Side-chain replacements in a nanobody against ribosomal protein bS20

The target is small ribosomal subunit protein bS20 from Opitutae: MANTKSAIKNIRKTAGQTQRNMAIKSRLKTLKKKVVVAAESGDKDATKVAAIAFVSALDKAAKTKIIHQNSARRLKASCAKYIFA

The starting nanobody, numbered sequentially along its chain, is: QVQLVETGGGLVQPGGSLRLSCTASGFTFSDSSMTWYRQAPGKQRELVAVITEGSLWINYTDSVRGRFTISRDNTKNMVYLQMNSLKPEDTAVYYCNVINSKSWGQGTQVTVSS

Backbone model:
Amino acid sequence: MANTKSAIKNIRKTAGQTQRNMAIKSRLKTLKKKVVVAAESGDKDATKVAAIAFVSALDKAAKTKIIHQNSARRLKASCAKYIFA
Amino acid sequence: QVQLVETGGGLVQPGGSLRLSCTASGFTFSDSSMTWYRQAPGKQRELVAVITEGSLWINYTDSVRGRFTISRDNTKNMVYLQMNSLKPEDTAVYYCNVINSKSWGQGTQVTVSS
Repeated sequence: MANTKSAIKNIRKTAGQTQRNMAIKSRLKTLKKKVVVAAESGDKDATKVAAIAFVSALDKAAKTKIIHQNSARRLKASCAKYIFA
Repeated sequence: QVQLVETGGGLVQPGGSLRLSCTASGFTFSDSSMTWYRQAPGKQRELVAVITEGSLWINYTDSVRGRFTISRDNTKNMVYLQMNSLKPEDTAVYYCNVINSKSWGQGTQVTVSS
């Protein structure tokens, strides 16, 4: 027997999660671009800052299942060389 | 305004240990990635260690891996760097910072000399 209050709450929660997930994925794309642009400019300090920000966002997204762990692991491995180059 | 105060430096013999502390203010510490840098005389400031706020991703430059440990205490707004098995090459002024900040503290001098 379905609870109408529970059903309405689930619909609102799912819509909010979808919007948040899309915003997080958009932010990840932006952060990845910032790493690439900084690396191509040759500015090592800006590249480190951008790479650390991207790693932090990747960890958060993977922990909340917005992206797959394997995808996050691969991207973080590629960033470590920029962080400590 | 970001403010960073580094303490705990000193003169030690090779093989010795030091624990550096960093008090941070002017930003939401628990939401920030924190770093340690060092600058040896005549050299550029280099990143030594990183600790992120989220999943506690921790990483080090190769020359200190296995000897240095970064940690943080979000209740005190503090970052630490435990430095073991110190070498003369570790001689530098050490700075903590938050990602994206261009403000720097005075740093703390670490000198490793026989």

All structures and outcomes here come from computation, and none from measurement.

1. If you make S33N and T35N in this binder, predicted binding goes down. In the starting design, CDR1 residue Ser33 only grazes target Ile52 and Ser56, and Thr35 has no stable contact. With both asparagines, the binder cannot be placed reliably, which those sparse contacts do not explain. The start remains the running best.

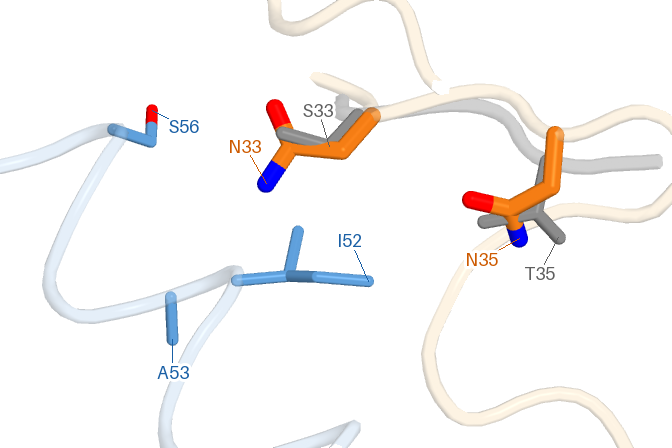
S33N and T35N, with old side chains in gray, new ones in orange, and target Ile52, Ala53 and Ser56 in blue. In every panel, a dashed line is a polar contact in that particular model; only those that persist from model to model count as bonds in the text.

2. Versus the running best, the variant with T52R, W57L and I99L is predicted to bind far worse. Binder Trp57 in CDR2 rests on target Val55, Lys76 and Ile83, while binder Thr52 brushes Ser56 and Asp59, and Ile99 meets Val49 and Ile52. No dependable complex emerges. Losing the broad aromatic ring may matter, though its effect is not isolated.

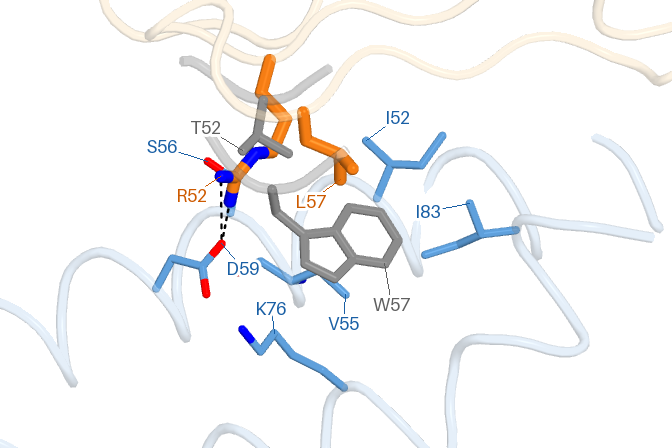
W57L and T52R beside target Val55, Ser56, Asp59, Lys76 and Ile83.

3. As far as predicted binding goes, N59R with I99L is detrimental. Binder Asn59 lies against target Phe84, and binder Ile99 in CDR3 against target Val49 and Ile52. The variant's placement is uncertain. Either a long, charged arginine or leucine's different branching could fit these nonpolar surfaces poorly.

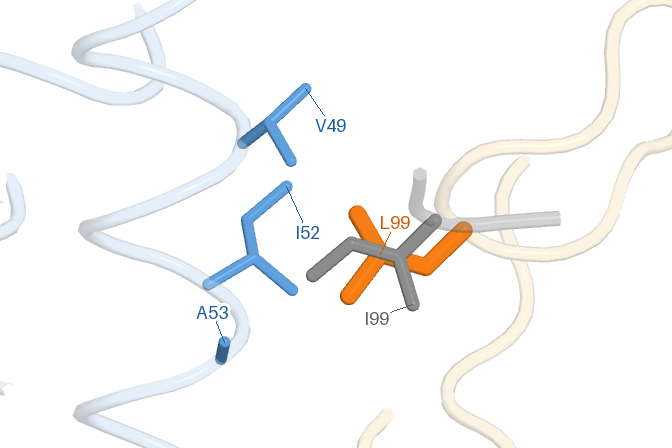
I99L near target Val49, Ile52 and Ala53.

4. What L56G and W57Y do, basically, is boost predicted binding greatly. Binder Leu56 has no lasting contact, whereas Gly56 forms a backbone hydrogen bond to target Lys76. Binder Tyr57 keeps tryptophan's packing against target Val55, Lys76 and Ile83. Glycine may let the loop settle closer while tyrosine preserves the aromatic surface, but their contributions cannot be separated. Both are carried forward.

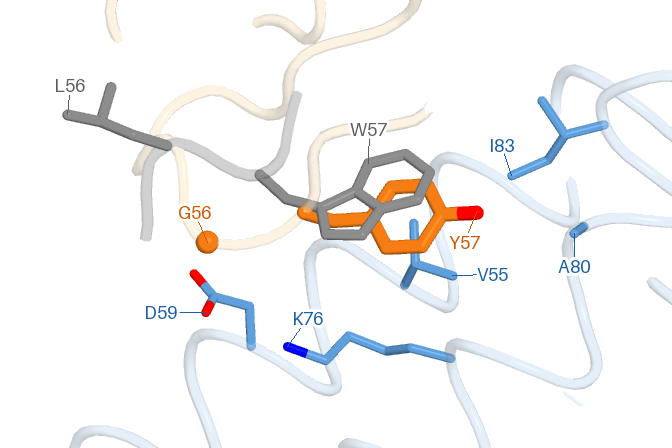
W57Y and L56G with target Val55, Asp59, Lys76, Ala80 and Ile83.

5. If you make E53N and N59W, expected binding drops sharply. Binder Glu53 hydrogen-bonds to target Ser56 and both packs against target Lys60 and forms a salt bridge with it. Neutral Asn53 keeps none of this. The binder docks differently, with its residue 59 leaving target Phe84 for Val49 and Ala53, so the new packing comes at the expense of the old arrangement.

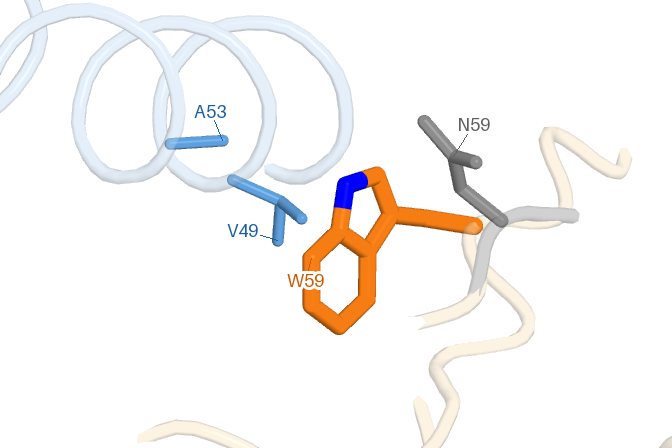
N59W beside target Val49 and Ala53, with the earlier binder overlaid on the variant's pose.

6. Compared with the running best, the E53D, G56T and Y57L variant is expected to bind much worse, and its position on the target is unresolved. Aspartate keeps the charge but may not reach target Ser56 and Lys60. Threonine could restrict the backbone that bonds to target Lys76, and leucine offers no ring to target Val55 and Ile83. Any of these might be responsible.

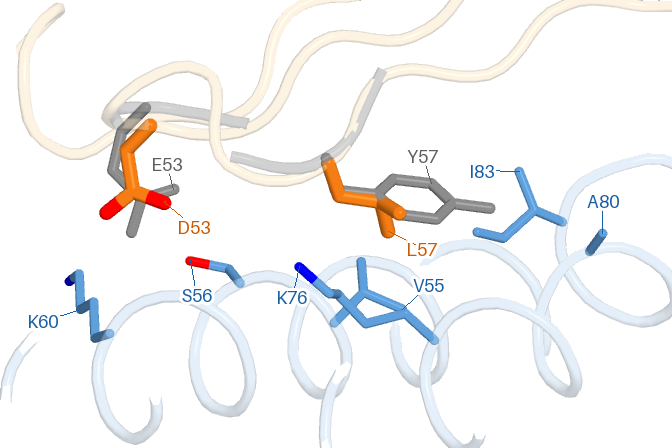
Y57L and E53D, superimposed on the earlier pose, near target Val55, Ser56, Lys60, Lys76 and Ile83.

7. For modelled binding, D31T with I99P is beneficial. Binder residue 31 has no steady contact before or after, and Pro99 packs against target Ile52 just as Ile99 does. The contacts therefore leave the gain unexplained, although proline's ring may hold CDR3 in a useful shape. Both replacements join the running best.

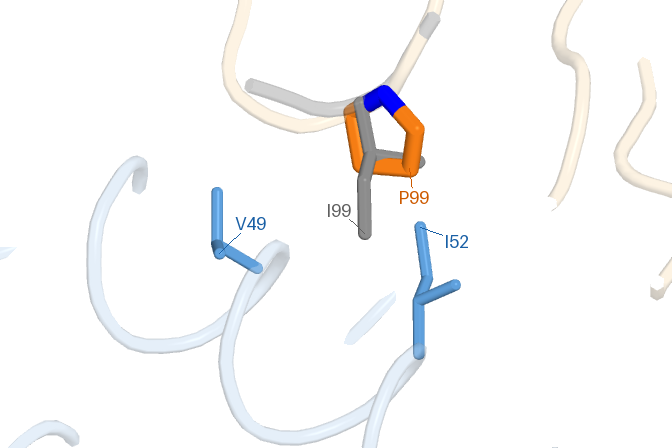
I99P next to target Val49 and Ile52.

8. What S33G and V50T do is reduce predicted binding severely. Binder Val50 sits against target Ile52 and Phe84, while binder Ser33 makes only light contact. The variant finds no convincing placement. Threonine resembles valine in shape but puts a hydroxyl into a hydrophobic contact, a plausible cost, and glycine may also loosen CDR1.

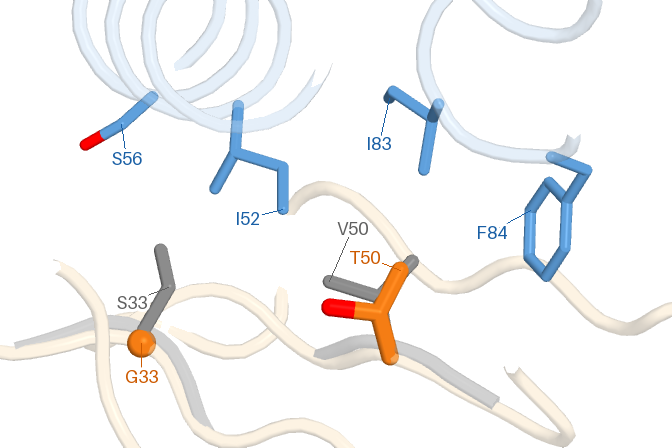
V50T and S33G, superimposed on the earlier pose, with target Ile52, Ser56, Ile83 and Phe84.

9. If you make E53V and Y57R, computed binding falls steeply. Binder Val53 loses glutamate's links to target Ser56 and Lys60. Binder Arg57 leaves the target patch of Val55, Lys76 and Ile83, and merely skims Glu40 in a different docking arrangement. This suggests that one or both original residues help orient the binder.

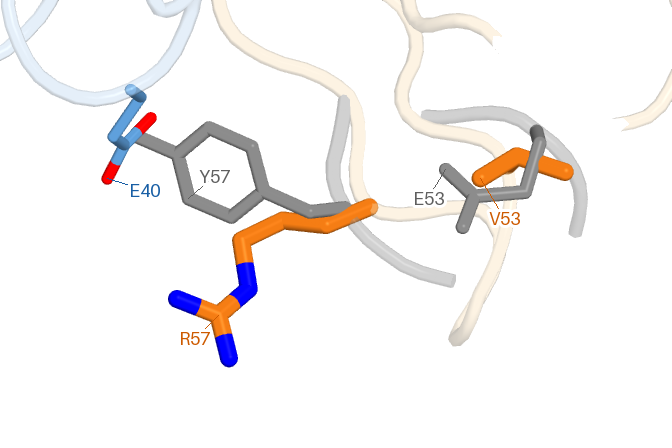
Y57R and E53V with target Glu40, the earlier binder overlaid on the variant's pose.

10. Versus the running best, S33T with G56R is predicted to bind far worse. Binder Thr33 gains packing against target Ile52. Binder Arg56 gives up the backbone bond to target Lys76 and lies on Asp59, close to Lys63, where the like charges may repel. Its neighbours suffer too: binder Glu53 loses its hydrogen bond to target Ser56 and its packing with Lys60, and binder Gly54 loses a backbone bond to target Lys63.

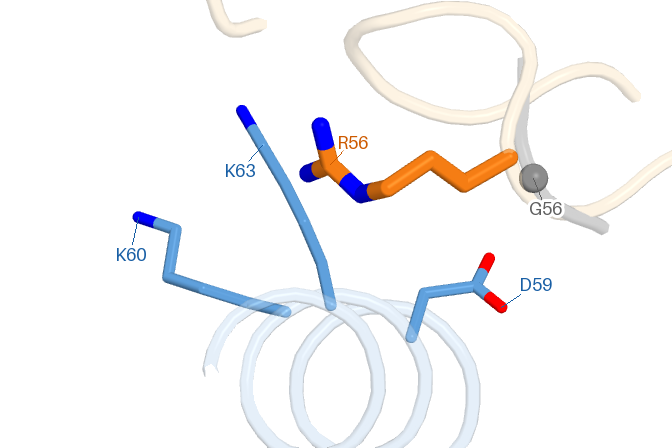
G56R among target Asp59, Lys60 and Lys63.

11. As far as expected binding goes, the combination of S33G, G56A and Y57G is highly detrimental, and no trustworthy complex results. Binder Gly57 has no side chain to cover target Val55, Lys76 and Ile83, and Ala56 may disturb the adjacent backbone bond. The new glycines could also make both loops too flexible.

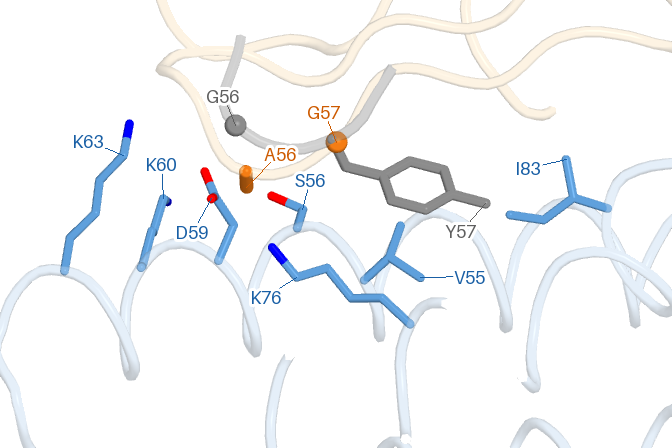
Y57G and G56A, superimposed on the earlier pose, near target Val55, Asp59, Lys76 and Ile83.

12. What Y57R and P99A do, in the model, is weaken binding greatly. They remove the binder's tyrosine from target Val55, Lys76 and Ile83, and its proline from target Ile52. The new contacts are uncertain, but arginine would bring positive charge near that lysine, and alanine would relax proline's constraint on the loop.

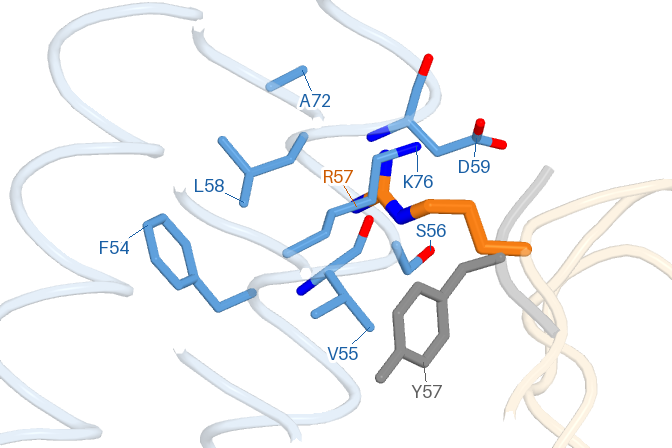
Y57R, superimposed on the earlier pose, near target Val55, Asp59, Ala72 and Lys76.

13. If you make S33G and E53F, predicted binding goes down a long way. Binder Gly33 still grazes target Ile52, but Phe53 finds no steady partner. A phenyl ring can supply neither the hydrogen bond to target Ser56 nor the salt bridge to Lys60. That loss is a likely cause, though the glycine may contribute.

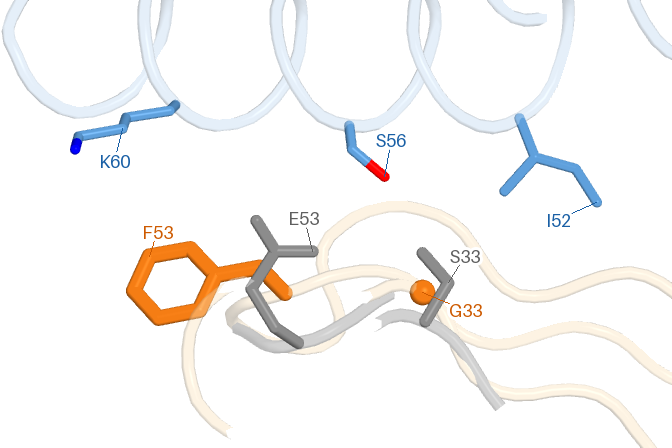
E53F and S33G beside target Ile52, Ser56 and Lys60.

14. Against the running best, the S33P, N100G and K102S variant is predicted to bind better. Binder Pro33 turns serine's light touch on target Ile52 into packing. Binder Gly100 only skims target Val49, where asparagine packs, and binder residue 102 has no stable contact either way. Binder Gly56 loses its bond to target Lys76, so that bond appears dispensable here. Proline's fit may explain the gain, but it is not tested alone. All three replacements are carried forward.

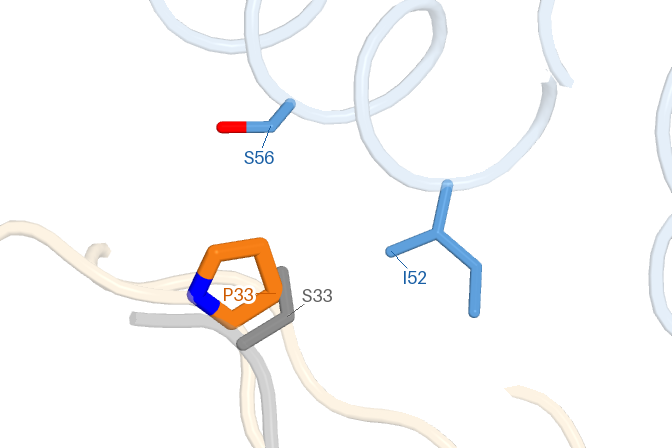
S33P next to target Ile52 and Ser56.

15. For computed binding, the set T52P, E53S and N59L is strongly detrimental. In the running best, binder Thr52 packs against target Val55 and Ser56 and hydrogen-bonds to Asp59. Proline lacks its hydroxyl, serine cannot replace glutamate's salt bridge to target Lys60, and leucine alters the side chain facing target Phe84. Without a reliable placement, these remain possible causes.

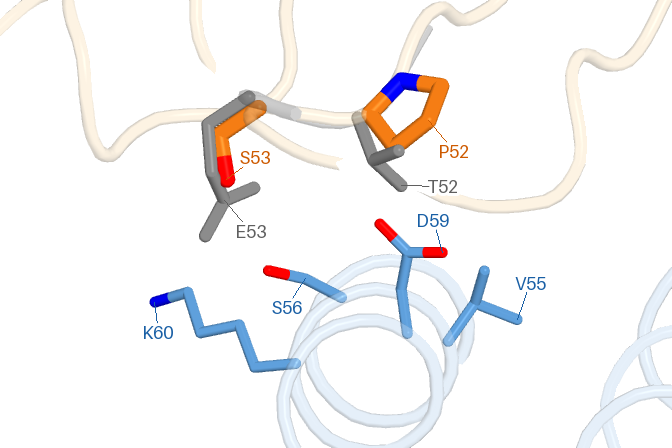
T52P and E53S, superimposed on the earlier pose, with target Val55, Ser56, Asp59 and Lys60.

16. What G56R and G100L do, basically, is cut predicted binding sharply. Both binder glycines touch the target only lightly. After replacement, the binder shifts: its Arg56 forms a salt bridge with target Asp45, and its Leu100 rests on target Val55, Ala80, Ile83 and Phe84. Meanwhile, binder Glu53 loses its salt bridge to target Lys60. Attractive new contacts can thus accompany a poorer interface overall.

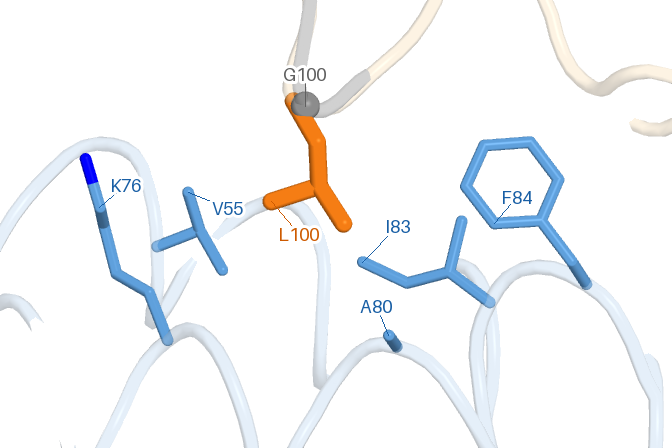
G100L with target Val55, Ala80, Ile83 and Phe84, the earlier binder overlaid on the variant's pose.

17. If you make P33L, T35N and G56R, modelled binding declines heavily, with no clear docking arrangement. Binder Pro33 and, more lightly, Thr35 meet target Ile52, where a bulkier leucine or a more polar asparagine may fit badly. Arginine at binder position 56 is also suspect, although it never appears alone.

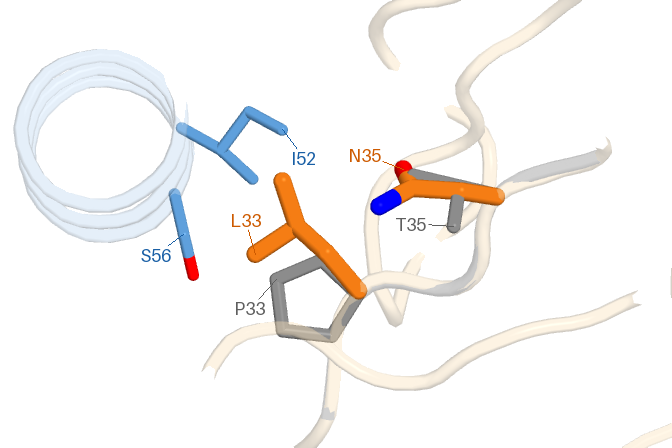
P33L and T35N, superimposed on the earlier pose, beside target Ile52 and Ser56.

18. Versus the running best, T35L with P99L is expected to bind worse. Binder Leu35 brushes target Ile52 as threonine does, and Leu99 adds target Val49 to proline's contact with Ile52. Elsewhere, binder Leu47 loses its packing against target Lys48, and binder Thr52 its hydrogen bond to target Asp59. The added bulk may nudge the interface out of register.

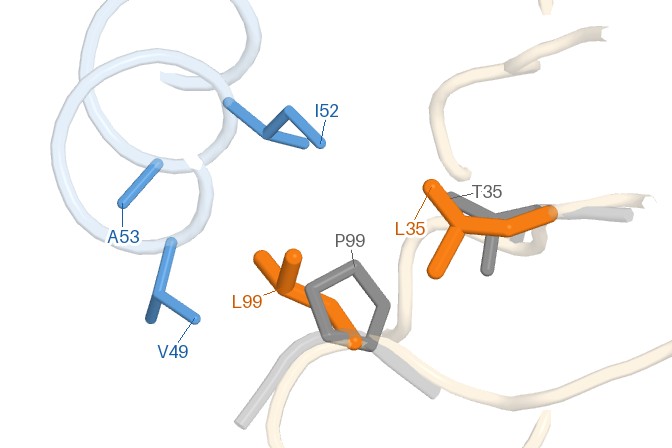
P99L and T35L near target Val49, Ile52 and Ala53.

19. As far as predicted binding goes, G56K with G100V is very detrimental. Binder Lys56 exchanges glycine's light contacts with target Asp59 and Lys76 for packing against Lys63, while binder Val100 loses touch with target Val49. Binder Thr52 even gains packing against target Asp59. The contacts hardly explain so large a drop, but adjacent positive charges or strained loops might.

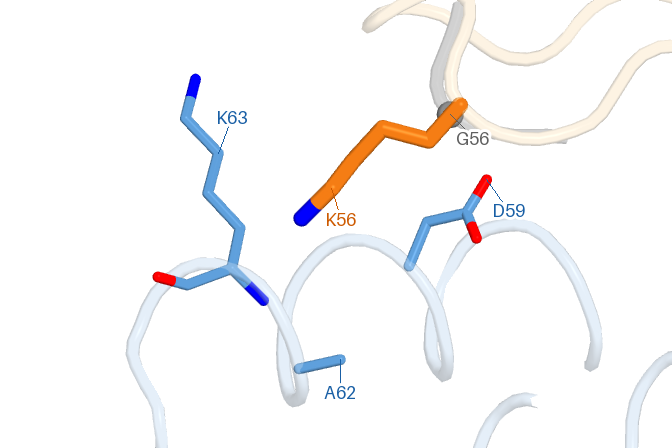
G56K beside target Asp59, Ala62 and Lys63.

The overall best is variant 14, which carries D31T, S33P, L56G, W57Y, I99P, N100G and K102S. It is predicted to bind far better than the start, and its interface is modelled with confidence.

Its sequence is: QVQLVETGGGLVQPGGSLRLSCTASGFTFSTSPMTWYRQAPGKQRELVAVITEGSGYINYTDSVRGRFTISRDNTKNMVYLQMNSLKPEDTAVYYCNVPGSSSWGQGTQVTVSS

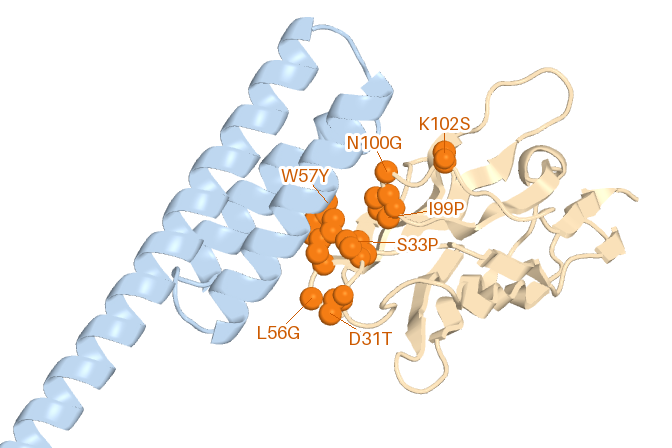
The final complex, with the target in pale blue, the binder in pale orange and side chains that differ from the start as orange spheres.

The predictions favor a binder that covers this mostly helical site with closely fitting hydrophobic groups and well-placed polar ones. Binder Pro33, Val50 and Pro99 pack around target Ile52. Binder Val50 and Asn59, with framework residues Leu47 and Thr61, cover target Phe84. An aromatic side chain at binder position 57, here tyrosine, suits target Val55, Lys76 and Ile83. On the polar side, binder Thr52 hydrogen-bonds to target Asp59, and binder Glu53 has the length and charge to engage target Ser56 and Lys60. Glycine is the favored residue at binder positions 56 and 100.

The predictions disfavor variants that put positive charge at binder position 56 or 57, remove the ring at 57, replace Glu53, make position 50 polar or place leucine at 99. Because every variant combines replacements, these preferences are firmer for the combinations than for any single position.